User: A phenylalanine sits on a loop of human proteasome assembly chaperone 3, beside a hydrophobic stretch of sheet. How does a nanobody engage this site?

Target: MEDTPLVISKQKTEVVCGVPTQVVCTAFSSHILVVVTQFGKMGTLVSLEPSSVASDVSKPVLTTKVLLGQDEPLIHVFAKNLVAFVSQEAGNRAVLLAVAVKDKSMEGLKALREVIRVCQVW

Starting nanobody: EVQLLESGGGEVQPGGSLRLSCAASGFTLSGAFMSWYRQAPGKQREWVSTIVLVILKEYAESVKGRFTISRDNAKNTLYLQMSSLRAEDTAVYYCAKMKFVPVDDLVLRLVADYWGQGTLVTVKP

Predicted starting complex, target first:
């Protein structure tokens, strides 16, 4: 019997700004699940949904919602900068992001995006 | 210890509905990847549906629009609401707790870790 995988998932652990960081990406039909964790913590769960393309600004805007964890403005900006490229490349699929990182600097953000790209499942 | 106990199976007419339940113990269901599988007589066990976290629900193409996976966190119970049932839905239905296993340093497969005993659904011809 062939056990055909129902979902594709990739993971990578890298040191990001001195902290071991695990990224797991899993492709679902409606969403890409992206997990970025340090010290085994799930952190904040954020959904990123493409909004209507009825706008004349020429491309959809990602709408962010915090589903679990502290809802503060920084997490919305960070989540968009971290995984907007995932939604764009995955044909405007929504992203479900679980993120637990302390360092939200631009250097950390760039490093995290590269690890996410290693885990590309779209 | 992880245990999964399915119930709610039975006989039903074509076009009918059933709700299957899977009572979970030994872990918190809401934090797990949970799936339903089914196995028709003489066939391989096939995936039906998976629920992940708060909002992610995935379905096999053959059941989309007819089946709904859900859970009740207070009862630690997984559900499968089946409607518009057809003869080809006749099978033993299994609840499964999923886990990721590595294929290599990068790729993971999502596989069943624990299974329930199954509950029989028979859709009369």
């Amino acid at each position: 019997m062939e056990d055909t995988p129902l979902v594709i998932s990739k993971q990578k652990t890298e040191v990001v700004c001195g902290v071991p960081t695990q990224v797991v990406c899993t492709a679902f039909s409606s969403h890409i699940l992206v997990v970025v964790t340090q010290f085994g913590k799930m952190g904040t769960l954020v959904s990123l949904e493409p909004s209507s393309v009825a706008s004349d600004v020429s491309k959809p805007v990602l709408t962010t919602k915090v589903l679990l964890g502290q809802d503060e403005p920084l997490i919305h900006v960070f989540a968009k900068n971290l995984v907007a490229f995932v939604s764009q490349e995955a044909g405007n699929r929504a992203v479900l992001l679980a993120v637990a990182v302390k360092d939200k600097s631009m250097e950390g953000l760039k490093a995290l995006r590269e690890v996410i790209r290693v885990c590309q499942v779209w | 210890e992880v245990q999964l106990l399915e119930s709610g199976g039975g006989e039903v007419q074509p076009g009918g509905s059933l709700r299957l339940s899977c009572a979970a113990s030994g872990f918190t269901l809401s934090g797990a990847f949970m799936s339903w599988y089914r196995q028709a007589p003489g066939k391989q066990r096939e995936w039906v549906s998976t629920i992940v976290l708060v909002i992610l629900k995935e379905y096999a193409e053959s059941v989309k629009g007819r089946f709904t996976i859900s859970r009740d966190n207070a009862k630690n119970t997984l559900y499968l609401q089946m409607s518009s049932l057809r003869a080809e839905d006749t099978a033993v239905y299994y609840c499964a707790k999923m886990k990721f296993v590595p294929v290599d340093d990068l790729v993971l497969r999502l596989v069943a870790d624990y299974w329930g005993q199954g509950t029989l659904v028979t859709v009369k011809p």

Expert: That residue is target F28, and the nanobody's V52, L56 and E58, all in CDR2, gather around it. CDR3 pairs its backbone with the target strand from S9 to Q11. Numbering runs sequentially along each chain, without an antibody scheme. Every structure and outcome here is a computed prediction, and none is an experimental measurement. Each trial is compared with the parent, meaning the best design so far.

User: What does the replacement V107Y do?

Expert: The modelled interaction stays about the same, so the parent stands. In CDR3, tyrosine lies against target K10 just as valine does. Small gains elsewhere, including binder F33 meeting target L33, bring no net advantage.

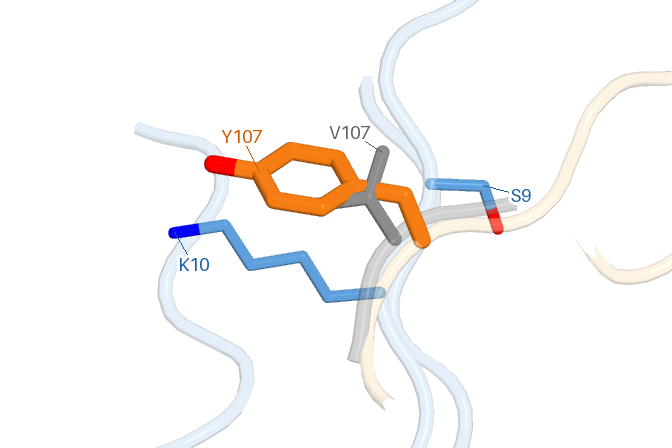
V107Y beside target S9 and K10, with the old side chain gray, the new one orange and target residues blue. Each close-up shows one of several predicted models, with close polar atoms joined by dashes; only those that persist from model to model count as bonds in the text.

User: And L106I, next door?

Expert: Predicted strength hardly changes, and leucine stays. Isoleucine keeps the contact with target K10 and the backbone hydrogen bond to Q11, but no longer reaches V118. The backbone pairing evidently tolerates either shape.

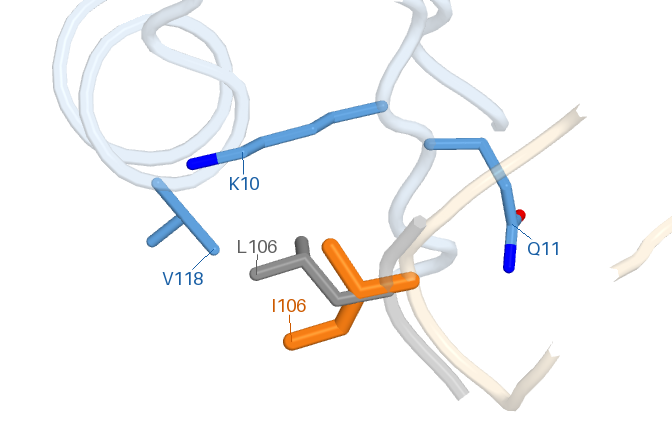
L106I with target K10, Q11 and V118.

User: What about L56W/E58Y/R109D?

Expert: The modelled interaction gets far weaker, and the set is dropped. In the parent, L56 rests against target F28, H31 and L96, E58 hydrogen-bonds to target S29, and R109 in CDR3 grazes target D3 and P5. The variant has no reliable placement. Large rings may crowd the F28 loop, or aspartate may repel D3, but the trial cannot separate these effects.

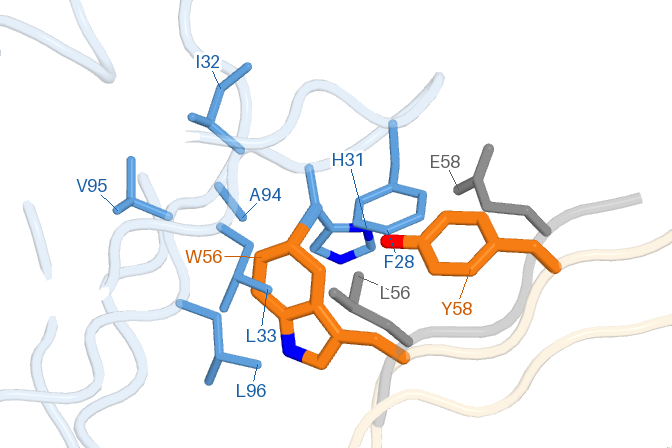
L56W/E58Y near target F28, H31, L33 and L96.

User: How does R109K fare?

Expert: It leaves the modelled interaction essentially level and is not kept. Lysine retains the positive charge and settles against target P5, which arginine only brushes, but that closer fit seems to matter little.

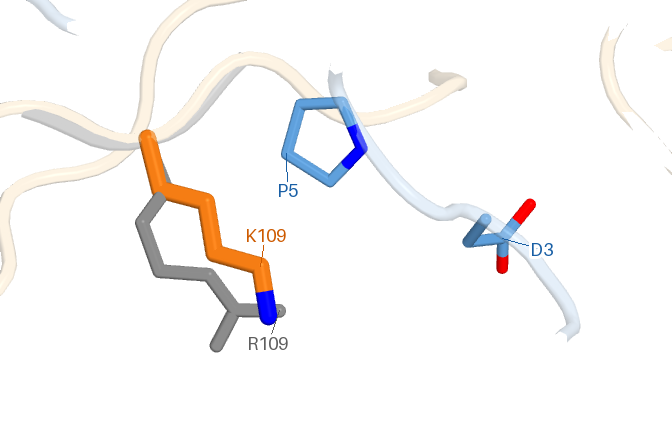
R109K with target D3 and P5.

User: What happens with G31F/E58D/F100L?

Expert: There is no real change in the modelled interaction, so the starting design remains the parent. F31 in CDR1 reaches target M42 and L68, where glycine has no steady contact. Meanwhile D58 keeps a hydrogen bond to target S29 but loses that residue's backbone and F28, and L100 in CDR3 only skims target S9, which phenylalanine leans on. Gains and losses may cancel.

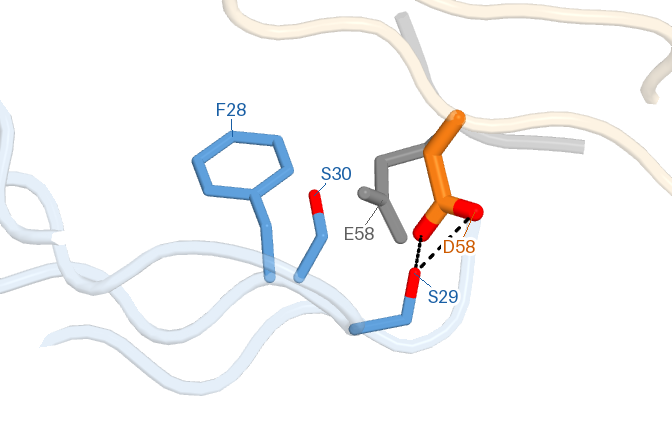
E58D beside target F28, S29 and S30.

User: And I55Y/F100L/V107N?

Expert: The modelled interaction gets slightly stronger, and this becomes the parent. Y55 in CDR2 meets target H31, L67 and L96, as isoleucine does. N107 still lies against target K10, while L100 has a looser hold on target S9. These contacts do not explain the small gain, and no single replacement can be credited.

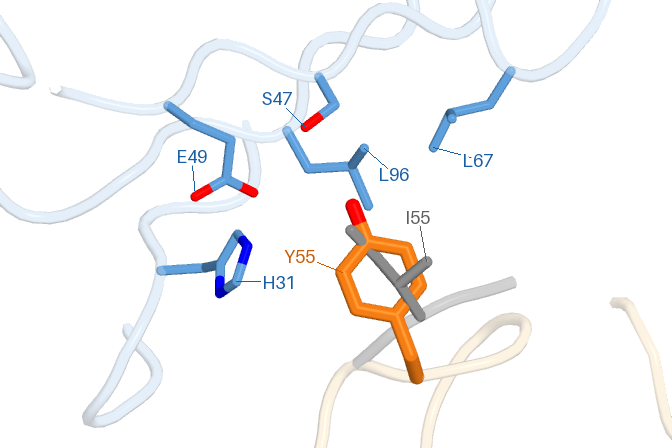
I55Y among target H31, L67 and L96.

User: What does Y55I/L106Y/L108T give?

Expert: A much weaker modelled interaction, with no dependable pose, so the parent stays. Position 55 merely returns to a residue tolerated earlier, which points suspicion at CDR3. There L106 and L108 pair with the backbone of target Q11 and S9 and lay their side chains along the strand. A bulky tyrosine or a short, polar threonine could unsettle that arrangement.

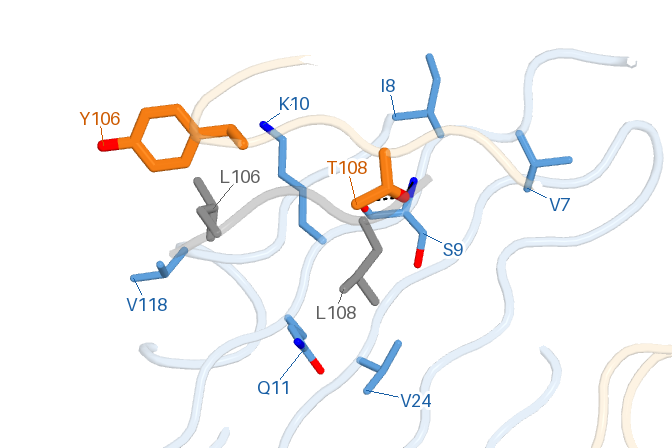
L106Y/L108T with target S9, K10, Q11, V24 and V118.

User: What about G31F by itself?

Expert: The modelled interaction gets stronger, and F31 is carried forward. Glycine has no side chain to offer, whereas the ring reaches target M42, whose flexible, nonpolar side chain suits an aromatic partner. Binder F33 also comes against target F28. Covering hydrophobic surface is the likely benefit, perhaps masked in the earlier trial by the accompanying replacements or the different parent.

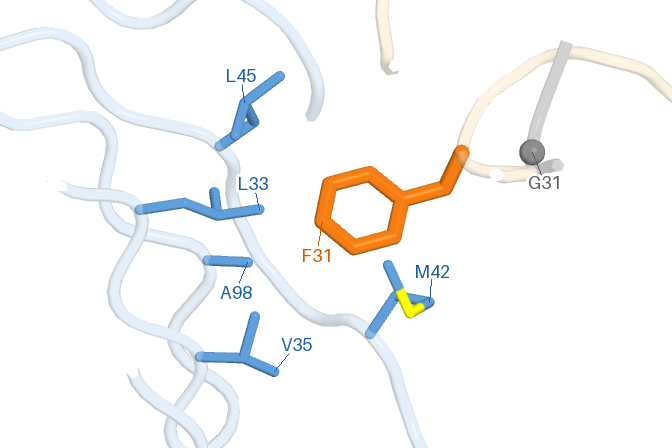
G31F near target L33, V35, M42, L45 and A98.

User: How does V52A/V54G/E58D turn out?

Expert: This CDR2 set strengthens the modelled interaction and becomes the parent. A52 still touches target F28, and position 54 has no steady contact either way. D58 gives up target V7 but this time keeps F28 and the hydrogen bonds to both the side chain and backbone of S29.

Nearby, binder L53 shifts from target L45 to L33, and binder Y55 from target L96 to L45. Smaller residues may let the loop settle more comfortably, although their individual shares are unknown.

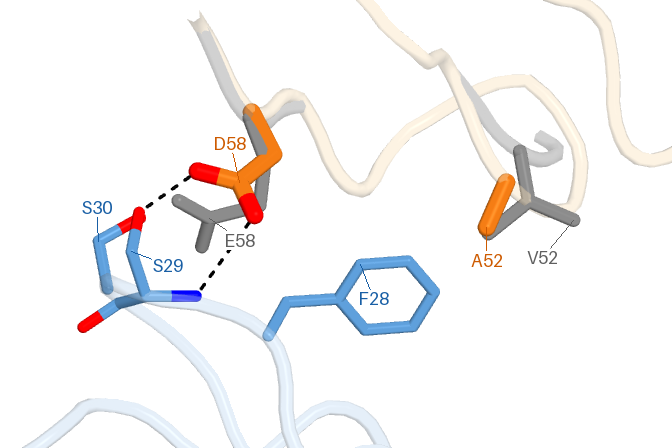
V52A/E58D with target F28, S29 and S30, the old binder laid onto the new pose.

User: What is the effect of A112P?

Expert: The modelled interaction holds about steady, and alanine is retained. This CDR3 position goes from no stable contact to a glancing one with target D3 and T4. The framework gains backbone hydrogen bonds to the target's N-terminal tail, while binder D58 loses target F28, with no overall benefit.

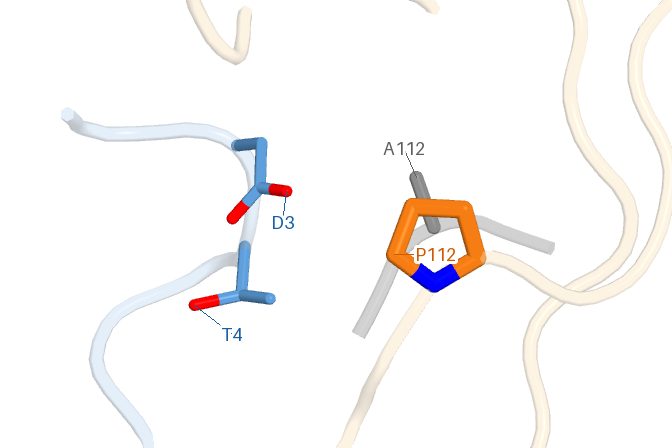
A112P beside target D3 and T4.

User: And L53V/M98L/D105Y?

Expert: Here the modelled interaction gets weaker, so none is kept. V53 still touches target L33, L98 in CDR3 sits more firmly on target P5, and Y105 preserves the backbone hydrogen bond to target Q11. Binder R45 even gains a salt bridge to target D3, though binder L56 loses target L33. Valine may fill the hydrophobic patch less well than leucine, but the contacts give no clear cause.

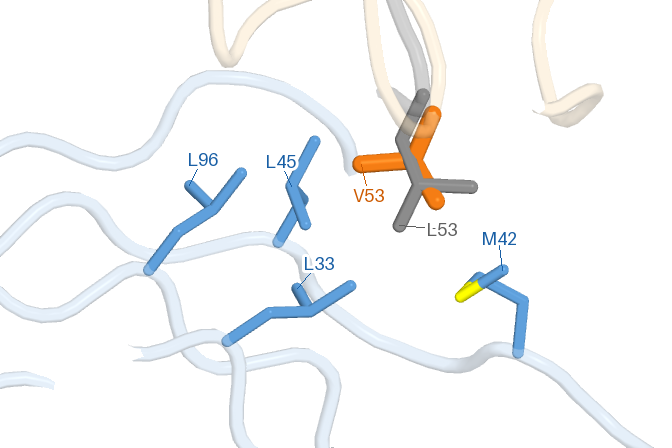
L53V among target L33, M42, L45 and L96.

User: What comes of L56A?

Expert: A stronger modelled interaction, and a new parent. Alanine keeps target F28 and H31 while giving up L33 and L96. At the same time, binder F31 extends its reach to target L45 and A98. A plausible reading is that trimming CDR2 lets the CDR1 ring seat more fully on the sheet, so a side chain can touch plenty of surface and still be in the way.

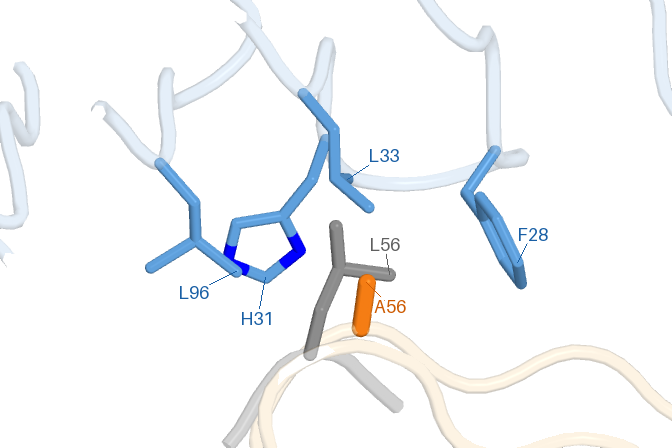
L56A with target F28, H31, L33 and L96.

User: How about F31Y/A56K/N107W?

Expert: The modelled interaction becomes far weaker, and the parent is unchanged. No trustworthy pose emerges. The parent's F31 sits among target M42, L45, L68 and A98, where a hydroxyl might be buried without a partner. Lysine puts length and charge where alanine fits against target F28 and H31, and tryptophan adds bulk where asparagine only grazes target S9 and K10. Any of these could contribute.

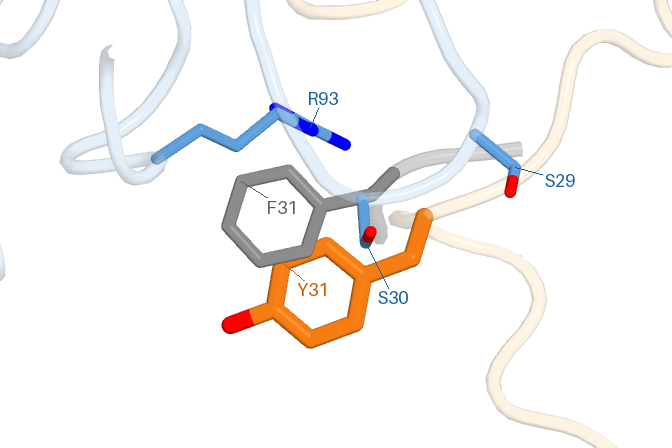
F31Y with target S29, S30 and R93, the old binder laid onto the new pose.

User: What does L108Y do?

Expert: It weakens the modelled interaction sharply and is discarded. Leucine pairs with the backbone of target S9 and nestles against S9, Q11 and V24. Tyrosine gains a hydrogen bond to Q11, but loses V24 and moves its backbone pairing to V7. Binder F31 and F33 also lose target A98 and F28, respectively. The larger ring appears to displace the strand pairing and disturb the rest of the interface.

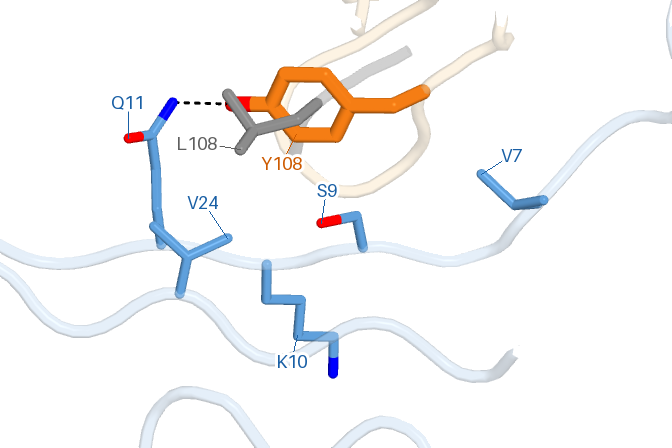
L108Y along target V7, S9, K10, Q11 and V24.

User: And Y55V?

Expert: Predicted strength is about equal, so tyrosine stays. Valine keeps target L96 and picks up H31 while losing L45 and L67. An aromatic ring seems unnecessary here, consistent with isoleucine serving in the starting design.

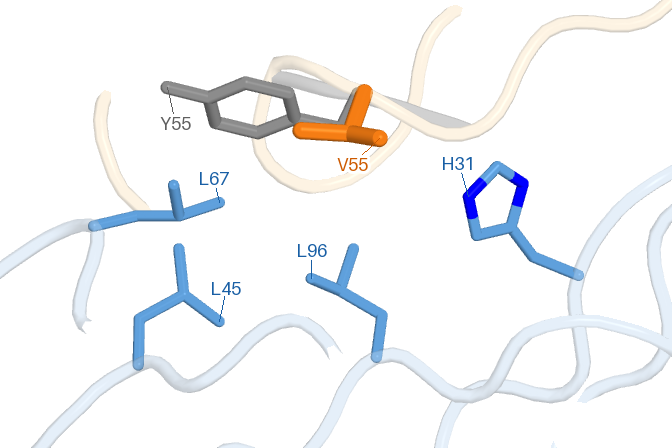
Y55V with target H31, L45, L67 and L96.

User: What happens with L100D?

Expert: The modelled interaction gets far weaker, and leucine is kept. It only brushes target S9, V24 and T26, yet with aspartate the nanobody has no convincing placement. Since phenylalanine and leucine are both tolerated, the cost may come from partly burying a charge or altering the shape of CDR3. The light contacts alone do not account for it.

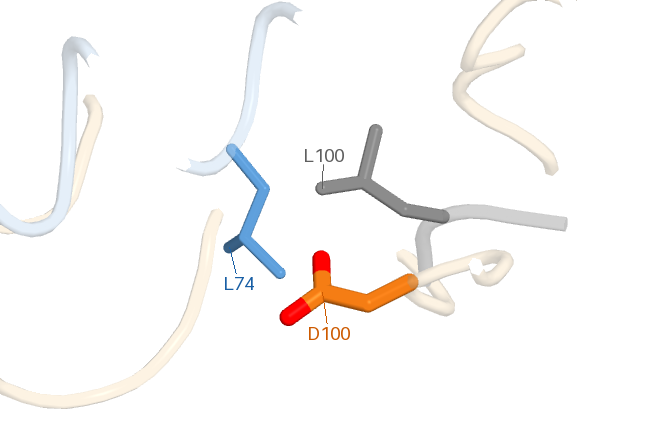
L100D with target L74, the old binder laid onto the new pose.

User: Which design comes out best overall?

Expert: The one carrying G31F/V52A/V54G/I55Y/L56A/E58D/F100L/V107N. Its modelled interaction is far stronger than the starting design's, and its interface is predicted with confidence.

Final nanobody: EVQLLESGGGEVQPGGSLRLSCAASGFTLSFAFMSWYRQAPGKQREWVSTIALGYAKDYAESVKGRFTISRDNAKNTLYLQMSSLRAEDTAVYYCAKMKLVPVDDLNLRLVADYWGQGTLVTVKP

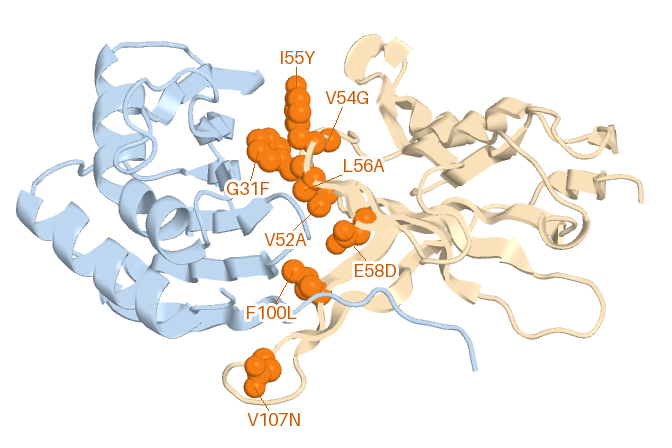
The whole final complex, with the target pale blue, the binder pale orange and side chains that differ from the start as orange spheres.

User: So what does this target want from a binder?

Expert: The predictions favor hydrophobic cover for the sheet, with phenylalanine at binder position 31 against target M42, L45, L68 and A98. Binder L53 and a more permissive position 55 extend that cover toward target L96. Around target F28, they favor binder F33 and compact CDR2 residues, particularly alanine at 56, with A52 and G54 supported only as part of a set. An acidic residue at 58 supplies hydrogen bonds to target S29.

In CDR3, they favor backbone pairing from positions 106 and 108 to target Q11 and S9, with leucine or isoleucine at 106, leucine at 108 and a nonpolar residue at 100. The clearest things to avoid are tyrosine at 108 and aspartate at 100. Bulky or charged residues at 56 and tyrosine at 31 are suspect, though tested only in combination, and extra contacts with the target's N-terminal tail bring no consistent predicted gain.